Mutating a minibinder against the gamma subunit of sarcosine oxidase

The target was the gamma subunit of sarcosine oxidase from Alphaproteobacteria, or possibly one domain of it. Its sequence was: MLLANHPLLGKIIPGDTASRLSIRAAEDTARFSLRIAPAAVEAAGAAFGSPLPTRIGGLVESGGRAALQLGPDEWMLTAPVAESDGIAESFAALQEPHSLVDTGHREVAILVEGEAAALALRSAIAFDIEAMAVGSGCRTLFDKAQIVLVREDKNRFRIEVWRSFADHVWGLLHAVSREIALGI

The site spanned strands and loops of the target, with hydrophobic surfaces at Ile56 and Pro72 and around Phe127, Met132 and Cys138, plus polar Arg139 and Thr140.

The starting design was a minibinder of 72 residues: GNQELLDFAADKAFQYKYVNEPYNPDFEDEDDFVDFMSEKLKELVKDLGYDLEDFKEALKEVWKKYKEYFEK

Here is the predicted structure of the unmutated complex.
């Protein structure tokens, strides 16, 4: 029986020579959606305990914390689960007007790695994944499910997805990995 | 609805501007922006069941709100 907070717990499609692709559920993290004026980005970084990117689509990672800018005034923040309360307290003390929403209960992450990772994602995401800058991310659609897609390295991607769509996204990734392995 | 389509249009515009190398387009005016984005996304918009003219109206609202990110 899976524990209540992780619908994909223990799921893995290990990499192999035929598919050139491995897919696994990431370990759980604290997650926040931050809205704040761009002029306050330095103060937000101080509250988060790690710098925030100042380029839309940019990703900054430091000390197990990560921030992705999704829009002019919107960042996705992640951190170790144990640090969640401290981060929330720091933002509660922040005087600059902002909105911080804990999204850790609503989202899970899937890691897609290997030489075929971009090919696999291209089957369900309607833009040129190979042209996606390393160290960037965006909100997009995987089939018809909204996700946040991050390209962490040339052959490593992270999908943040709502729990209610996690099994759907996983199932499509599983099917495409079999297709790639069979050469279809 | 209209807000969902507006959010989608904005996300795609920022993706083309900042995330997809080598695209990173600049636009002379609203018509240039709307023509580029609608042409790039017309098949996806159709596949998602959105009306293309509604999508073009959403793009105009994206330009009105965010043009400093997209104009030359």
């Amino acid at each position: 029986m899976l524990l209540a907070n992780h619908p994909l717990l223990g799921k893995i499609i290990p990499g192999d020579t035929a598919s050139r692709l491995s897919i696994r559920a990431a370990e759980d993290t604290a997650r926040f959606s931050l809205r704040i004026a761009p002029a306050a980005v330095e103060a937000a970084g101080a509250a988060f305990g790690s710098p925030l990117p100042t380029r839309i689509g940019g990703l900054v990672e430091s000390g197990g914390r990560a921030a992705l800018q999704l829009g002019p005034d919107e960042w996705m923040l992640t951190a170790p689960v144990a640090e969640s309360d401290g981060i929330a307290e720091s933002f509660a003390a922040l005087q600059e007007p902002h909105s911080l929403v804990d999204t850790g209960h609503r989202e899970v992450a899937i890691l897609v790695e290997g030489e075929a990772a971009a090919l696999a994602l291209r089957s369900a995401i309607a833009f040129d994944i190979e042209a996606m800058a390393v160290g960037s991310g965006c909100r997009t659609l995987f089939d018809k499910a909204q996700i946040v897609l991050v390209r962490e390295d040339k052959n490593r991607f992270r999908i943040e997805v709502w729990r209610s769509f996690a099994d759907h996204v996983w199932g499509l990734l599983h099917a495409v990995s079999r297709e790639i392995a069979l050469g279809i | 609805g209209n807000q969902e389509l507006l959010d989608f249009a904005a996300d795609k515009a920022f993706q083309y501007k900042y995330v997809n190398e080598p695209y990173n387009p600049d636009f002379e005016d609203e018509d240039d922006f709307v023509d580029f984005m609608s042409e790039k996304l017309k098949e996806l918009v159709k596949d998602l069941g959105y009306d293309l003219e509604d999508f073009k109206e959403a793009l105009k609202e994206v330009w009105k709100k965010y043009k400093e990110y997209f104009e030359k």

The binder's first helix supplied much of the interface, helped by the following loop, Leu44 and Leu48 on the second helix, and Tyr66 and Tyr69 on the third. All structures and effects on binding were computed, and none was tested experimentally.

The first candidate combined the loop mutations N20Q and E71I, which together were predicted to benefit binding. Gln20 lay against the target's Phe127 as Asn20 had, and position 71 made no lasting contact before or after. Glutamine gives the same amide a longer reach, but the contacts did not explain the gain. Both mutations entered the running best.

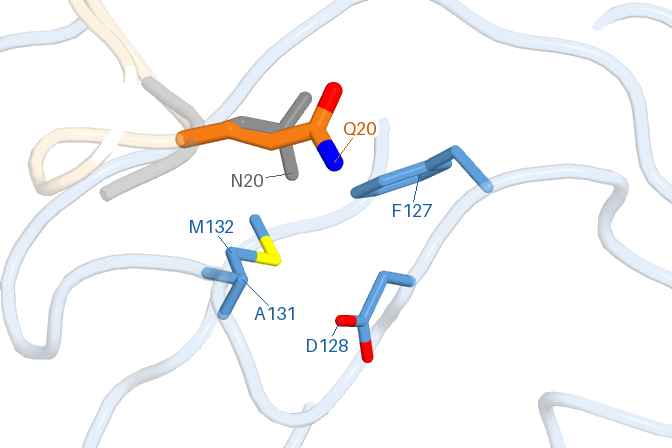
N20Q near target Phe127, Asp128, Ala131 and Met132, with the old side chain gray, the new one orange and target residues blue. Each close-up shows one of several predicted models, with close polar atoms joined by dashes; some don't hold up in repeat predictions, and the text doesn't count them.

Following F14M and Q15I, both on the first helix, the complex was predicted to be far less stable. Met14 still met the target's Ile56 and Pro72, Ile15 still met its Phe127 and Cys138, and the binder's Gln20 gained contact with target Ala131. A flexible methionine may cover that surface less well than a flat ring, though this pair alone could not assign the blame. The candidate was dropped.

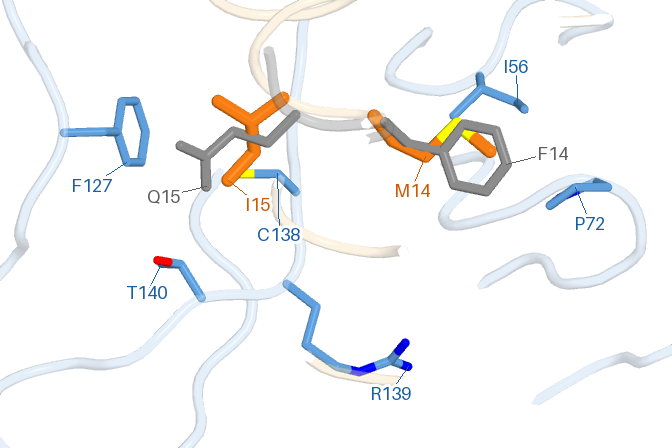
F14M and Q15I with target Ile56, Pro72, Phe127 and Cys138.

As a variant of the running best, Y18V with L48W was computed to be a far weaker binder. Tyr18 had rested on the target's Ile56 and made a backbone hydrogen bond to its Arg55. The binder now shifted, placing Val18 among target Gly57, Phe127, Met132, Ser136 and Cys138, while its own Val19 lost Met132 and Cys138. Trp48 kept the leucine's contact with target Leu141. Removing the ring may have let the helix slide, and neither mutation was kept.

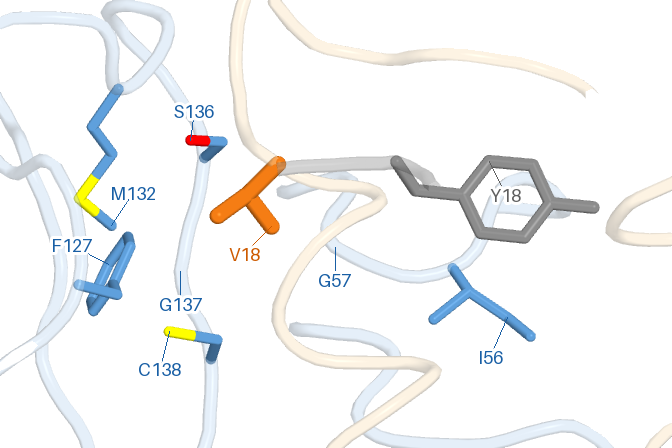
Y18V with target Ile56, Gly57, Phe127, Met132 and Cys138.

For K12E with Q15I, the prediction was that binding went up. Glu12 retained the lysine's hydrogen bond to target Thr140, and its negative charge may suit the neighbouring Arg139. Ile15 replaced a polar amide with hydrocarbon against target Phe127 and Cys138. The binder's Gln20 also reached target Ala131 and hydrogen-bonded to the backbone of Asp128. Both mutations were carried forward, and F14M became the likelier cause of the second candidate's loss.

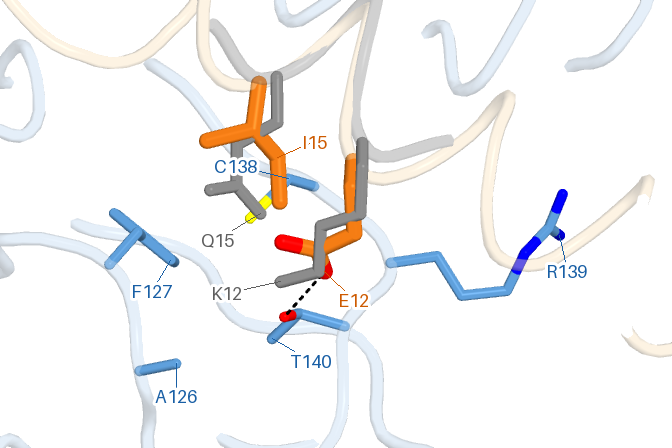
K12E and Q15I with target Phe127, Cys138, Arg139 and Thr140.

The variant carrying Y18L and Y66V, modelled with the target, seemed a far weaker binder. Tyr18 had engaged the target's Arg55 and Ile56, and Tyr66 its Pro72. With both rings replaced by smaller aliphatic groups, the binder could not be placed reliably, so there were no new contacts to interpret. Poorer coverage of these target loops was a plausible cause. The running best stood.

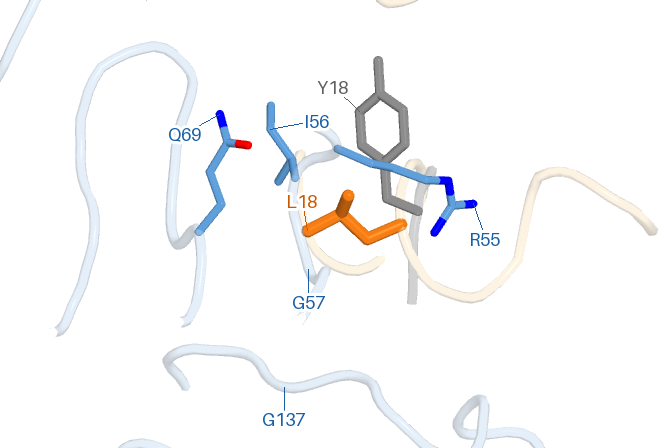
Y18L laid onto the earlier design's pose, with target Arg55, Ile56 and Gly57.

When V19N and Q20N were applied, contact with the target was expected to weaken greatly. Val19 had nestled against target Met132 and Cys138, its backbone bonded to that of Ala133, while Gln20 had reached target Asp128 and Ala131. No trustworthy arrangement emerged for the variant, which was discarded. Because the starting design had accommodated Asn20, suspicion fell mainly on the polar amide in valine's hydrophobic niche.

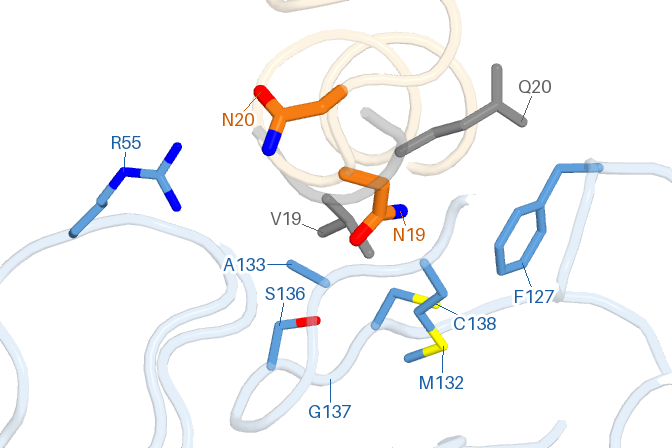
V19N and Q20N overlaid on the earlier pose, with target Phe127, Met132, Ala133 and Cys138.

Applied to this binder, Q20W and D47A were predicted to be highly detrimental. Gln20 had bonded to the backbone of target Asp128, while Asp47, on the second helix, had only grazed target Lys144. The variant docked differently, with Trp20 on the target's Val101 and Ala47 on its Pro97. Tryptophan may have been too bulky for the original site, although its effect was not isolated. Neither mutation was retained.

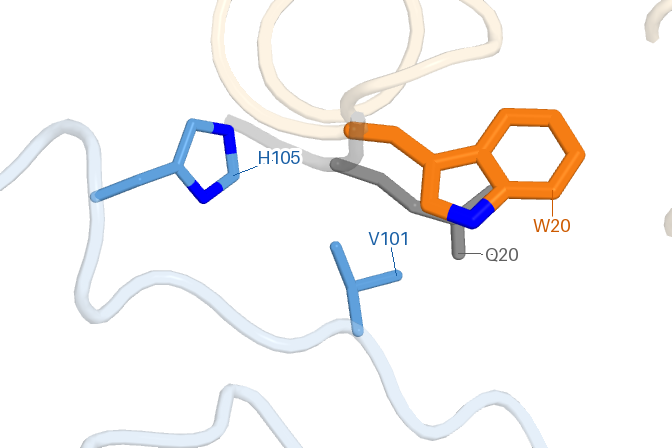
Q20W with target Val101 and His105, the old binder laid onto the new pose.

Following Y18F and E21R, the modelled complex was about equally stable. Phe18 lay against target Arg55 and Ile56 without the earlier hydrogen bond, suggesting that the ring mattered more than that bond or the hydroxyl. In the binder's loop, Arg21 kept the glutamate's backbone bond to target Ala131 and its contact with Ala133. An interaction between backbones could explain why reversing the charge was tolerated. The running best was unchanged.

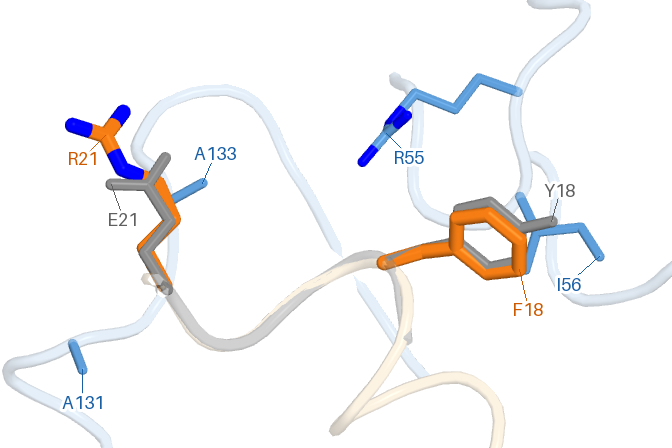
Y18F and E21R with target Arg55, Ile56, Ala131 and Ala133.

As a variant of the running best, V19Y with Y69F was predicted to bind far more weakly. Val19 had fitted against target Met132 and Cys138, and Tyr69 against target Ile56 and Pro72, but the variant's position was left uncertain. Y69F removed only a hydroxyl, so crowding by the much larger residue at 19 seemed the likelier explanation. Both were set aside.

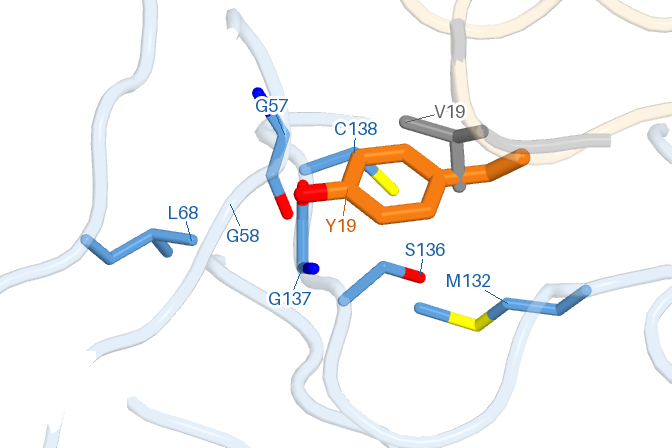
V19Y superimposed on the earlier pose, with target Gly57, Met132, Ser136 and Cys138.

The computed call for V19K with L48I was that binding went sharply down. With no dependable model of the complex, neither Val19's contacts with target Met132 and Cys138 nor Leu48's with target Leu141 could be followed into the variant. Burying a long, charged lysine at 19 would probably be costly, though isoleucine's different branching at 48 may have contributed. The pair was rejected.

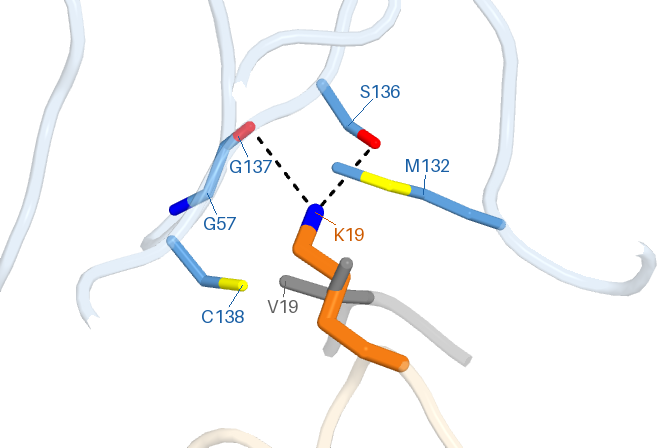
V19K with target Gly57, Met132, Ser136 and Cys138.

Modelled in complex with the target, the variant with N24S and W63Y seemed a stronger binder. Neither position 24, in a loop, nor position 63, on the third helix, touched the target consistently before or after. The contacts therefore offered no explanation, although an effect on the binder's own fold was possible. Both mutations joined the running best.

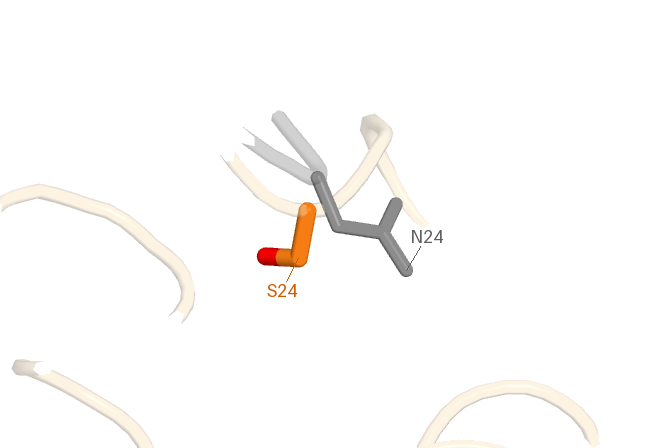
N24S, with no target residue close enough to be drawn.

When D11N and Q20M were applied, binding was expected to persist about unchanged. On the first helix, Asn11 traded the aspartate's salt bridge with target Arg139 for a hydrogen bond to that residue's backbone. Met20 stayed on target Phe127 and Ala131 but let go of Asp128. The binder's Phe8 and Glu12 also lost their links to target Leu141 and Thr140, respectively. These interactions thus appeared replaceable, but the candidate was not adopted.

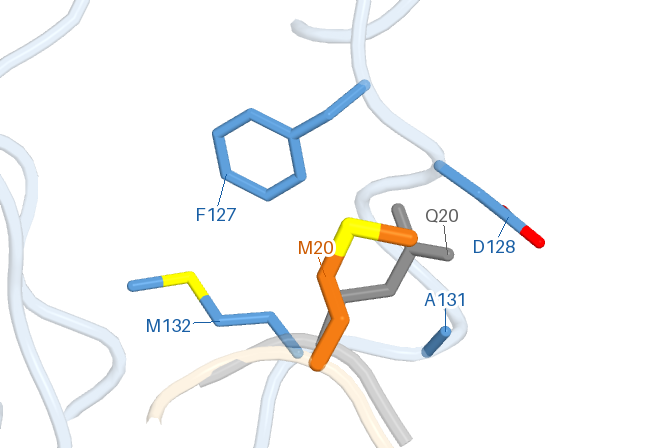
Q20M with target Phe127, Asp128, Ala131 and Met132.

Applied together, I15A and Q20M were predicted to be detrimental to binding. Ala15 still touched target Cys138 but, unlike isoleucine, fell short of Phe127. Met20 again lost target Asp128, this time adding Met132, and the binder's Tyr16 picked up target Phe127. Since Q20M had just been tolerated in another pairing, the lost hydrophobic bulk at 15 was the probable cause. Neither mutation went forward.

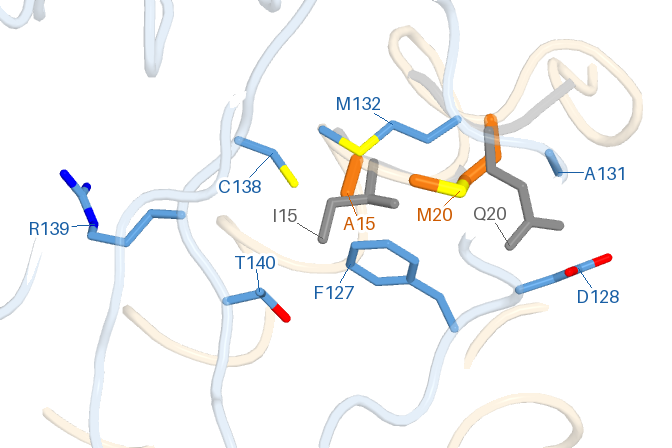
I15A and Q20M with target Phe127, Asp128, Met132 and Cys138.

Following Y18H and L48W, the complex was computed to be far less stable. His18 kept target Ile56 but lost Arg55, while Trp48 extended beyond target Leu141 to Asp143 and Lys144. The binder also lost Asp11's salt bridge, Glu12's hydrogen bond and Val19's contact with target Cys138. A smaller, more polar ring at 18, extra bulk at 48, or both may have unsettled the first helix. The running best remained.

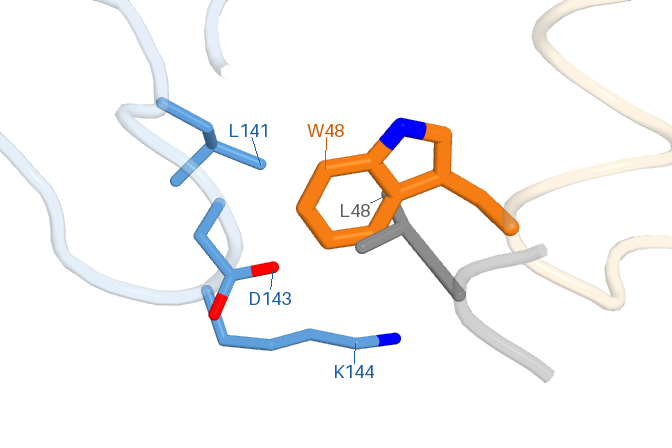
L48W with target Leu141, Asp143 and Lys144.

As a variant of the running best, E21K with L44Y was predicted to be about equally effective. Lys21 preserved the backbone bond to target Ala131 and the contact with Ala133. Tyr44 kept the leucine's contact with target Ala126 and added hydrogen bonds to the target backbone at Ala124 and Asp143, while the binder's Tyr16 gained Phe127. Losses may have offset these gains, as Val19 left target Cys138 and Leu48 left target Leu141. The pair was not kept.

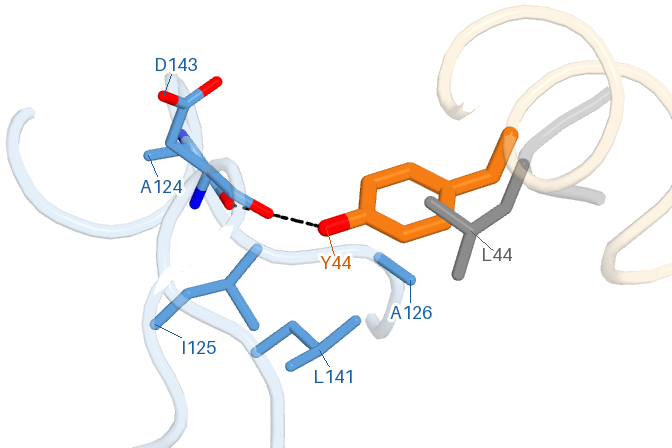
L44Y with target Ala124, Ala126, Leu141 and Asp143.

For F14D with I15E, the prediction was that binding fell steeply. Phe14 had covered the target's Ile56 and Pro72, and Ile15 its Phe127 and Cys138, whereas the variant found no convincing placement. Carboxylates on these nonpolar surfaces would probably shed water with little compensation. Both mutations were dropped.

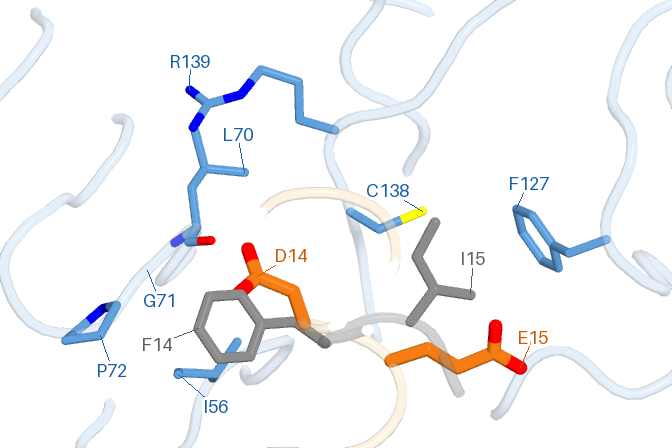
F14D and I15E laid onto the earlier pose, with target Ile56, Pro72, Phe127 and Cys138.

The best design overall was the eleventh candidate, carrying K12E, Q15I, N20Q, N24S, W63Y and E71I. It was predicted to bind far better than the start, with a confidently modelled interface. Its sequence was: GNQELLDFAADEAFIYKYVQEPYSPDFEDEDDFVDFMSEKLKELVKDLGYDLEDFKEALKEVYKKYKEYFIK

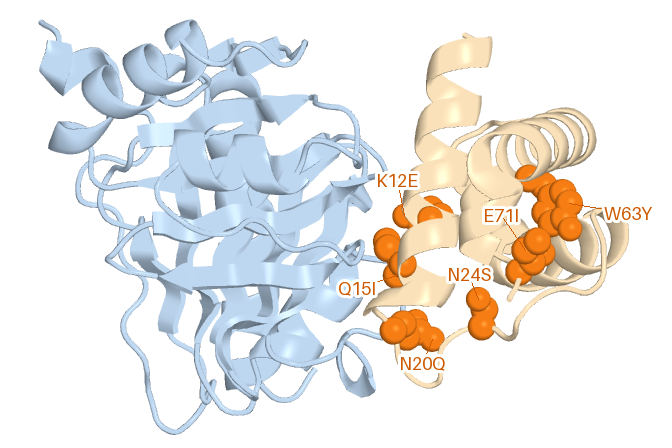
The whole final complex, with the target pale blue, the binder pale orange and side chains that differ from the start as orange spheres.

The predictions favored a hydrophobic face on the binder's first helix, although paired mutations made each preference an inference. That face held phenylalanine at 14 against target Ile56 and Pro72, isoleucine at 15 against target Phe127 and Cys138, tyrosine or phenylalanine at 18 against target Arg55 and Ile56, and compact valine at 19 against target Met132 and Cys138. In support, the binder's Tyr66 and Tyr69 covered target Pro72, Leu44 met target Ala126, and Phe8 and Leu48 met target Leu141.

The surrounding binder positions appeared more forgiving. Aspartate or asparagine served at 11, glutamate at 12, glutamine or methionine at 20, either charge at 21, and leucine or tyrosine at 44. The predictions argued against acidic or smaller side chains at 14 and 15, losing the six-membered ring at 18, polar or bulky residues at 19, and tryptophan at 20 or 48.